Improving a minibinder against a putative carboxymethylenebutenolidase

The target is a putative carboxymethylenebutenolidase from Pseudomonadota.

Target sequence: MCDLFGCGDTPSNKPLPPVTDDQRRNFIKGLAALPLATVLAYPELARASAHSATKPISIKTPSGGEATGVIAMPDVTPAPAVLLIHEWWGLNNQIKTVAAEFAKLGYIAIAVDMYGGNVATDREGAMKYMKSVDSTKGTEQLVTLVDWLRNHKQCTGKVGTIGWCFGGGWSLNTSLATPVDATVIYYGRVTKTAAQLASLQSPVLGHFGTQDKSINAAMVGGFEKAMAEAGKTDLTVHWYDANHAFANPTGSRYDEEDAATAWERTLAFYAQHLR

Starting binder sequence: MSLYKRIRNDAEILFWTLANAFFDAKEAANPDQAVIDALDKGMDVALAIWYKYRKLYREERARNGGGDDDDDRDGDY

Predicted structure:
């Protein structure tokens, strides 16, 4: 079925009227002009953005497996690149839309799929998929994608990582496993020793919520101490009066003002280190 | 605060403490599967306690004519 949002699943319980090709094209143009938070807040807009702006990608890993996800290309190349790592939900339309936004902003963007094509629809499924990620294979996938981006002929050679929740921890893990130019962490696990941080070569920007019961002040304080002990001085940590997942407009914990502030800080950080 | 709400909240903190330890253990240079398995079982126990006392707290609030509690309605993540 085709509707204003494209062809595929529609959550409406009423038939939508048919649309012309001109109406569909005009809708896609209007979608590109909307603010990111607006697109993310409405599942049908997020689906349309993901469909129109991203393509599947699969890259063979050195061990013979695959690193998969979606890629969004900017209008102008060569461009710096960003590797996006999803929340515990998996590679859904929300994160694909964020990848599309980075492409609009002039970055080559890959959003990785760490769950083998699965997307969780409830907390039990999300925990199951998150537990199922093998650390060695997950690391290989992320390093493979960073290397691929760095060596891509349309890439400037500058690569940043970014992730949310589950993906926030993996953004840091990636930057420890291979050199990157910038690391951004949204409310992700940062339990690392100074020895584990020794290989880090990028500046780090972290966004954390004071109400977060999982990624709490004790953990982040330990991270700040371990970074100092490792001689890693290029760390910026921001605290927001917000809960876990405050930057995700599809969730009940969304904090619009703090999400906007964190996003502005992220873009400024990337402009400084990737451009 | 209701005893049920307190126990539920403590179970939530325990669950995430154990979950963080579980993922740290899986990411260790030399993972110890016995430690990983023990932490995983601990997470299951903490989650079971959380569900039990969440239910008991919701029933207590319903009996007392209490309003909606955003902690119960919004669930985590």
């Amino acid at each position: 079925m085709c509707d204003l949002f494209g062809c595929g699943d529609t959550p409406s319980n009423k038939p939508l009227p048919p649309v012309t090709d001109d109406q569909r094209r005009n809708f896609i143009k209007g979608l590109a002009a909307l603010p990111l938070a607006t697109v993310l807040a409405y599942p049908e807009l997020a689906r349309a953005s993901a469909h129109s702006a991203t393509k599947p990608i699969s890259i063979k890993t050195p061990s013979g497996g695959e690193a998969t996800g979606v890629i969004a290309m900017p209008d102008v190349t060569p461009a710096p690149a960003v590797l996006l790592i999803h929340e515990w939900w998996g590679l859904n339309n929300q994160i694909k839309t964020v990848a599309a936004e980075f492409a609009k902003l002039g970055y080559i963007a890959i959003a990785v799929d760490m769950y083998g094509g699965n997307v969780a629809t409830d907390r039990e499924g999300a925990m199951k998929y998150m537990k199922s990620v093998d650390s060695t294979k997950g690391t290989e996938q992320l390093v493979t994608l960073v290397d691929w981006l760095r060596n891509h002929k349309q890439c400037t050679g500058k690569v940043g990582t970014i992730g949310w929740c589950f993906g926030g921890g993996w953004s840091l893990n990636t930057s420890l496993a291979t050199p990157v130019d910038a690391t951004v962490i949204y409310y992700g696990r940062v339990t690392k020793t100074a020895a584990q941080l020794a290989s880090l070569q990028s500046p780090v920007l972290g966004h954390f919520g004071t109400q977060d019961k999982s990624i709490n002040a004790a953990m982040v304080g330990g991270f700040e101490k371990a970074m100092a002990e490792a001689g890693k001085t290029d760390l910026t940590v921001h605290w927001y009066d917000a809960n876990h997942a405050f930057a995700n407009p599809t969730g009940s914990r969304y904090d619009e003002e703090d999400a906007a502030t964190a996003w502005e800080r992220t873009l400024a950080f990337y402009a400084q280190h990737l451009r | 605060m209701s005893l049920y709400k307190r126990i539920r909240n403590d179970a939530e903190i325990l669950f995430w403490t154990l979950a963080n330890a579980f993922f740290d253990a899986k990411e260790a240079a030399n993972p110890d599967q016995a430690v990983i398995d023990a932490l995983d079982k601990g997470m299951d126990v903490a989650l079971a306690i959380w569900y039990k006392y969440r239910k008991l707290y919701r029933e207590e609030r319903a009996r007392n004519g209490g309003g909606d509690d955003d902690d119960d309605r919004d669930g985590d993540y």

All structures and binding outcomes here are computational predictions, and none has been measured.

The first step makes F15Y and F22D in the binder's first helix, and the variant is predicted to bind worse than the start. F15 originally lies against target M127, and F22 against target K131. Afterward the binder docks differently, with Y15 meeting target F27 and D22 finding no steady partner. Losing those nonpolar contacts may unseat the helix, though either mutation could be responsible. The start remains the running best.

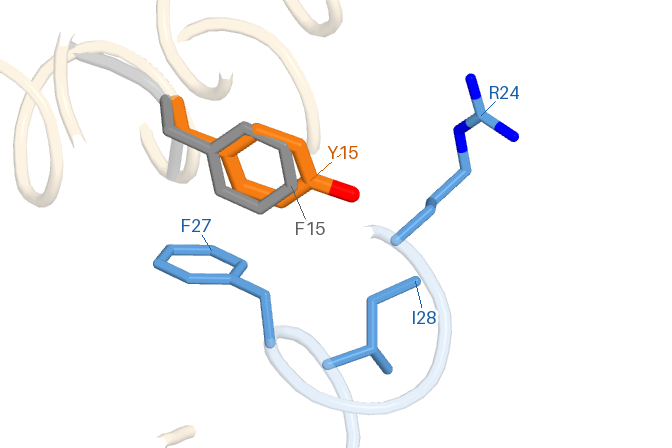
F15Y near target R24, F27 and I28, with the old binder overlaid on the new pose, the old side chain gray, the new one orange and target residues blue. Each close-up shows one of several predicted models, with close polar atoms joined by dashes; only those that persist from model to model count as bonds in the text.

K26Y, compared with the running best, produces much looser predicted binding. K26, also in the first helix, hydrogen bonds to the backbone of target K131 and V133, whereas the variant cannot be placed reliably on the target. A rigid ring probably cannot reach those backbone oxygens as lysine's flexible amine does. K26 stays.

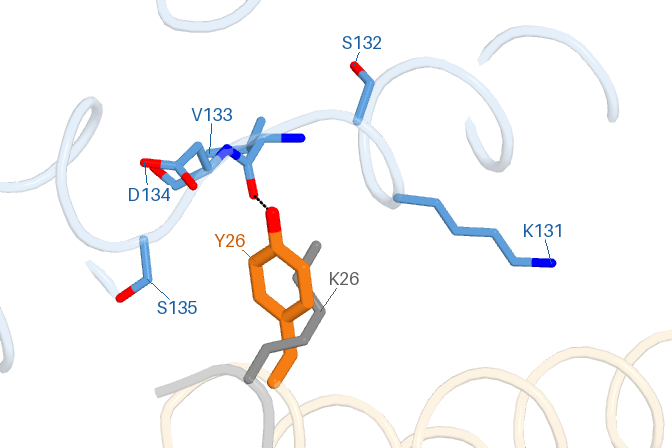
K26Y beside target K131, V133 and S135.

Next comes D40S in the second helix, and predicted binding is enhanced. D40 forms a salt bridge with target K131, while S40 hydrogen bonds to that lysine through both backbone and side chain. The binder shifts, bringing its I13 against target K213 and its F15 against target W88 and M130. In exchange, binder E12 loses its salt bridge to target K213, W16 its contact with target M127, and N20 its bond to the backbone of target S214. The smaller serine may let the helices settle more favorably. D40S enters the running best.

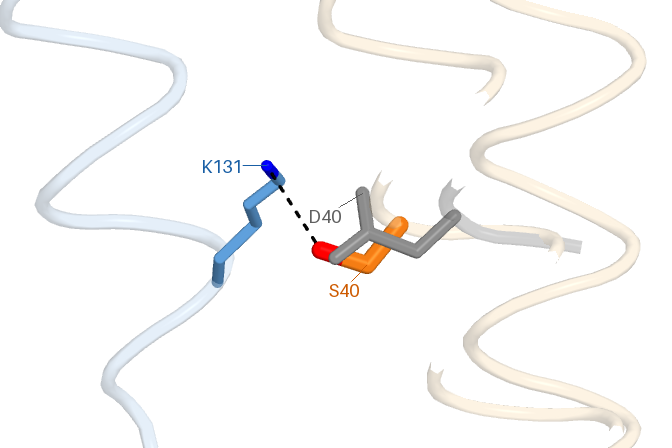
D40S beside target K131.

M43V renders the binder far less potent at binding in the prediction. This second-helix position touches target M127 and K131 with either side chain. Elsewhere, however, binder F15 and W16 lose target M130 and binder N20 loses target R189, while E12 and W16 gain contacts with target K213. The short, branched valine seems to seat the helices less well than flexible methionine, so M43 is kept.

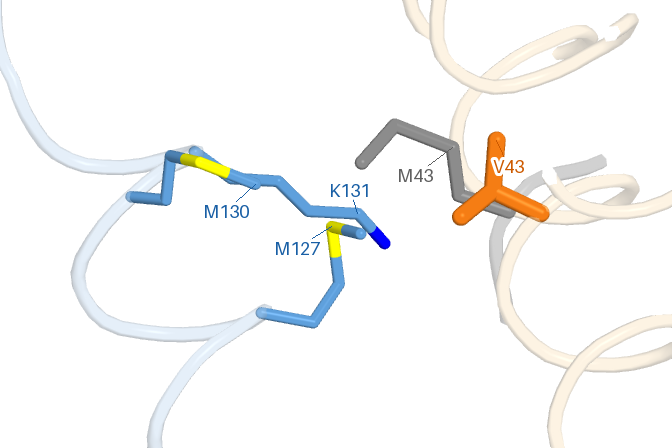
M43V among target M127, M130 and K131.

Once F23Y and L47Y are made, the modelled interaction is severely undermined. F23 in the first helix rests on target M130, F166 and R189, and L47 in the second on target R123, E124 and M127. The variant's docking is too uncertain to give new contacts. A larger, more polar side chain may fit poorly at either site, and neither mutation is carried forward.

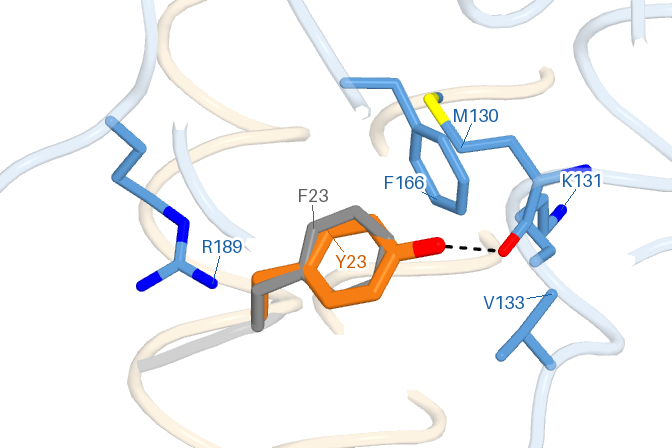
F23Y near target M130, F166 and R189.

The variant with D24S and D74N is expected to bind worse. In the first helix, D24 forms a salt bridge with target R189 and touches target T191, but S24 offers only a hydrogen bond to the arginine. In the binder's tail, position 74 trades contact with target D122 for a glancing one with target W89, and binder R73 reaches target S252. The lost charge pair is a plausible cause, though it is not tested alone. Both aspartates stay.

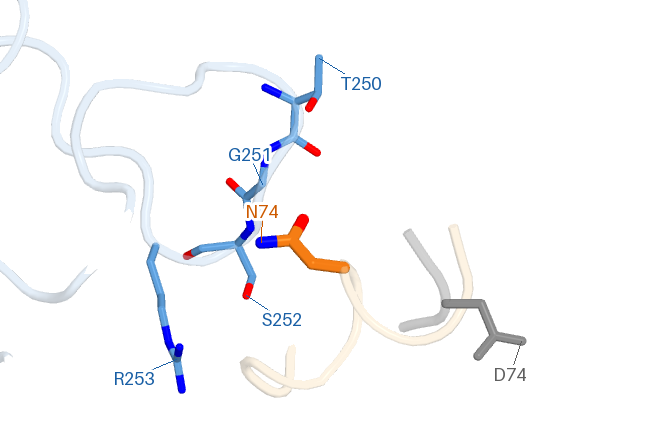
D74N near target T250, G251, S252 and R253, with the old binder overlaid on the new pose.

K26M with E27H produces far looser computed binding than the running best. In the first helix, K26 bonds to the backbone of target V133, while E27 hydrogen bonds to target N173 and forms salt bridges with target R189 and K192. No dependable bound arrangement emerges for the variant. Methionine lacks the amine and histidine the negative charge, so this polar network probably unravels. The pair is discarded.

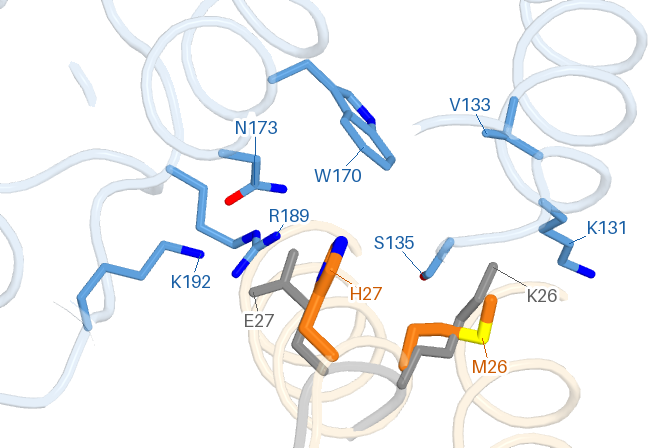
K26M and E27H near target V133, N173, R189 and K192, with the variant overlaid on the earlier pose.

With E12D and F23L in the first helix, predicted binding is enhanced. D12 keeps the salt bridges that E12 makes with target R123 and R253. L23 retains target R189 but gives up target M130 and F166, and binder F15 also loses M130. Binder D24 now hydrogen bonds to target T191 instead of merely touching it, and K26 regains the backbone of target K131, although binder D74 approaches the like charge of target D122. Smaller side chains may help the polar contacts align, but the credit cannot be divided. Both mutations join the running best.

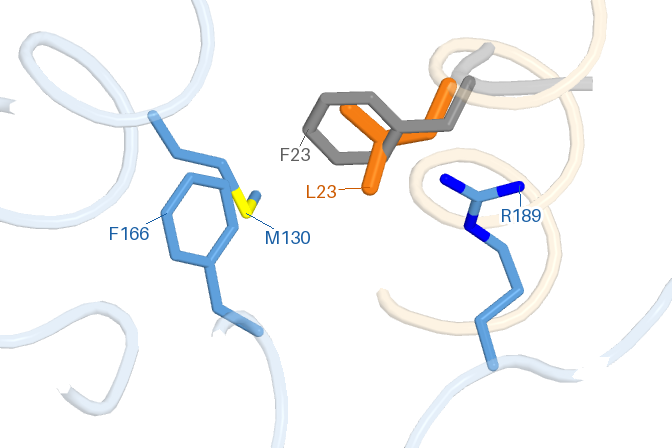
F23L beside target M130, F166 and R189.

G75N leaves the binder's predicted binding about the same. G75 in the tail only grazes target W89, T121 and D122. N75 rests more fully on W89, and the like-charge encounter between binder D74 and target D122 disappears. These apparent gains bring no clear benefit, for reasons the contacts do not reveal. G75 is retained.

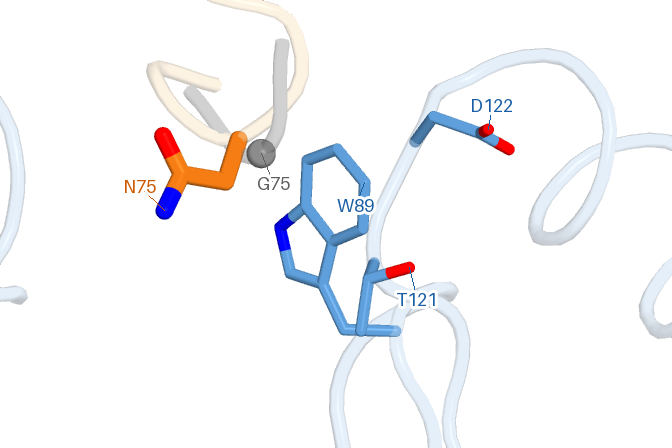
G75N near target W89, T121 and D122.

Once D74E and G75N are made together, the modelled interaction is preserved roughly as in the running best. E74 still touches target D122, without the close approach of like charges, and adds hydrogen bonds to target R123. N75 replaces glycine's light contacts with a bond to the backbone of target T250. In a presumably mobile tail, such bonds may only repay the cost of displacing water. Neither mutation is adopted.

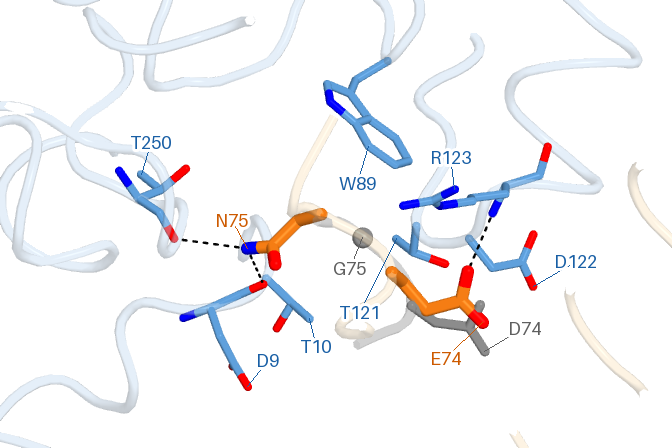
D74E and G75N near target W89, D122, R123 and T250.

The variant with L23I and M43Y is predicted to bind far worse. Binder L23 leans on target R189, and binder M43 on target M127 and K131, but the mutated complex is too uncertain to interpret. Isoleucine branches close to the helix backbone and tyrosine adds rigid bulk, so either could disturb the fit. The running best is unchanged.

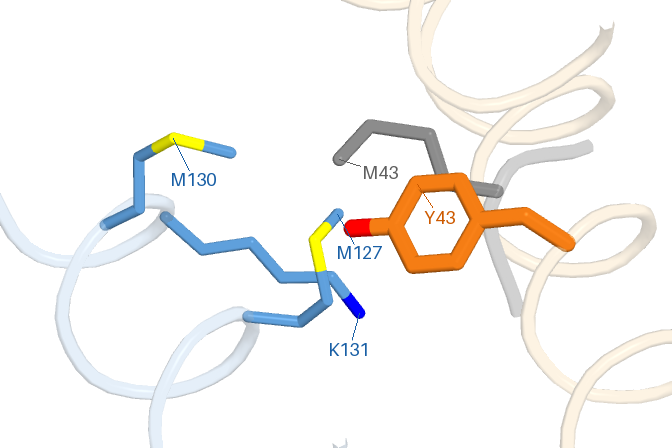
M43Y among target M127, M130 and K131.

D76S produces about equivalent computed binding. D76 in the tail lies against target G251 and S252 and hydrogen bonds to the latter. S76 bonds to target R123 instead, and binder Y77 loses target A245. The tail appears able to exchange polar partners at little cost. D76 stays.

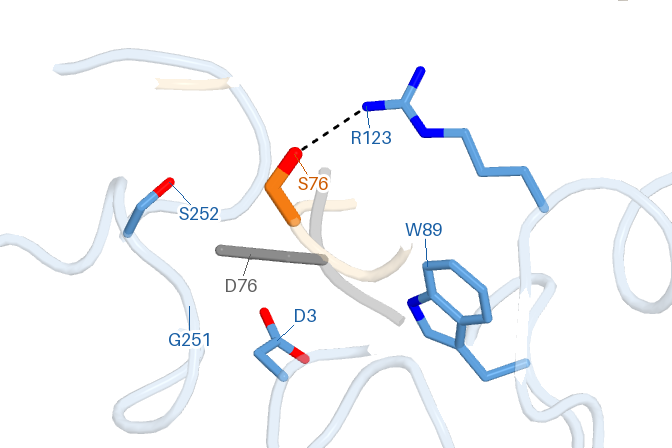
D76S near target R123, G251 and S252.

With F22Q and D76N, predicted binding is greatly diminished. The mutations alter the first helix's contact with target K131 and the tail's contacts with target G251 and S252, and the variant finds no convincing placement. Since position 76 tolerates serine, and the earlier F22D pair also loses ground, removing the F22 ring is the likelier cause. Both mutations are dropped.

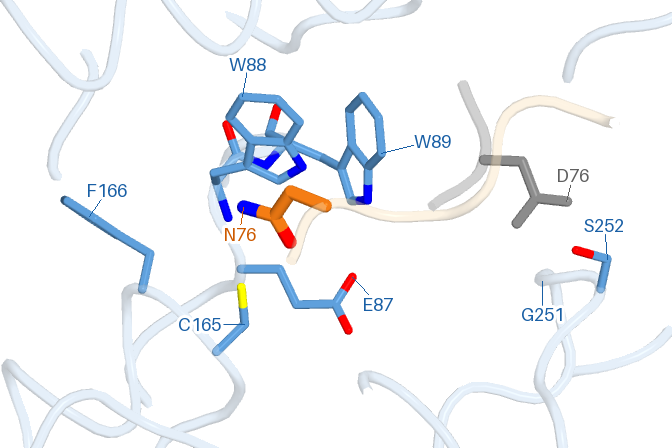
D76N near target W88, W89, G251 and S252, with the variant overlaid on the earlier pose.

N20E with W50L is expected to render the binder far less potent at binding. N20 in the first helix touches target R189 and hydrogen bonds to target S214, while W50 in the second lies against target R123. The variant yields no trustworthy contacts. A longer, charged side chain may not suit position 20, or leucine may fail to replace the broad ring against arginine. Neither is kept.

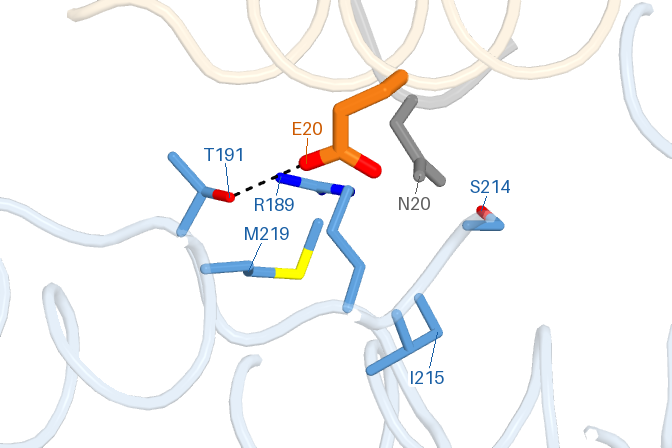
N20E near target R189, T191 and S214.

The best design overall carries E12D, F23L and D40S. It is predicted to bind far better than the start, through a confidently modelled interface.

Final binder sequence: MSLYKRIRNDADILFWTLANAFLDAKEAANPDQAVIDALSKGMDVALAIWYKYRKLYREERARNGGGDDDDDRDGDY

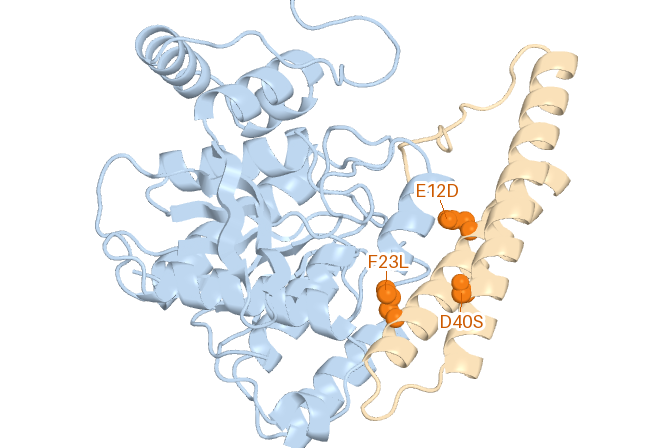
The final complex, with the target pale blue, the binder pale orange and side chains that differ from the start as orange spheres.

The predictions favor a first helix that offers acids to the target's basic residues: D12 to R123 and R253, D24 to R189, and E27 to R189 and K192. Binder F15 and W16 supply aromatic surface around target W88, M127 and M130, and F22 does so at target K131. Leucine suits position 23, at least alongside D12. Binder N20 provides an amide for target S214, and K26 an amine for the target backbone.

In the second helix, they favor a small hydrogen-bonding serine at 40 and a flexible methionine at 43 beside target K131, with L47 and W50 covering target R123. In the tail, Y77 nestles among target W88, W89, C165 and H244, while positions 74 to 76 accept some polar substitutions without gain. The predictions argue most directly against tyrosine at 26 and valine at 43. Paired mutations also caution against polar residues at 22, tyrosine at 23, 43 or 47, and removing the charge at 24 or 27.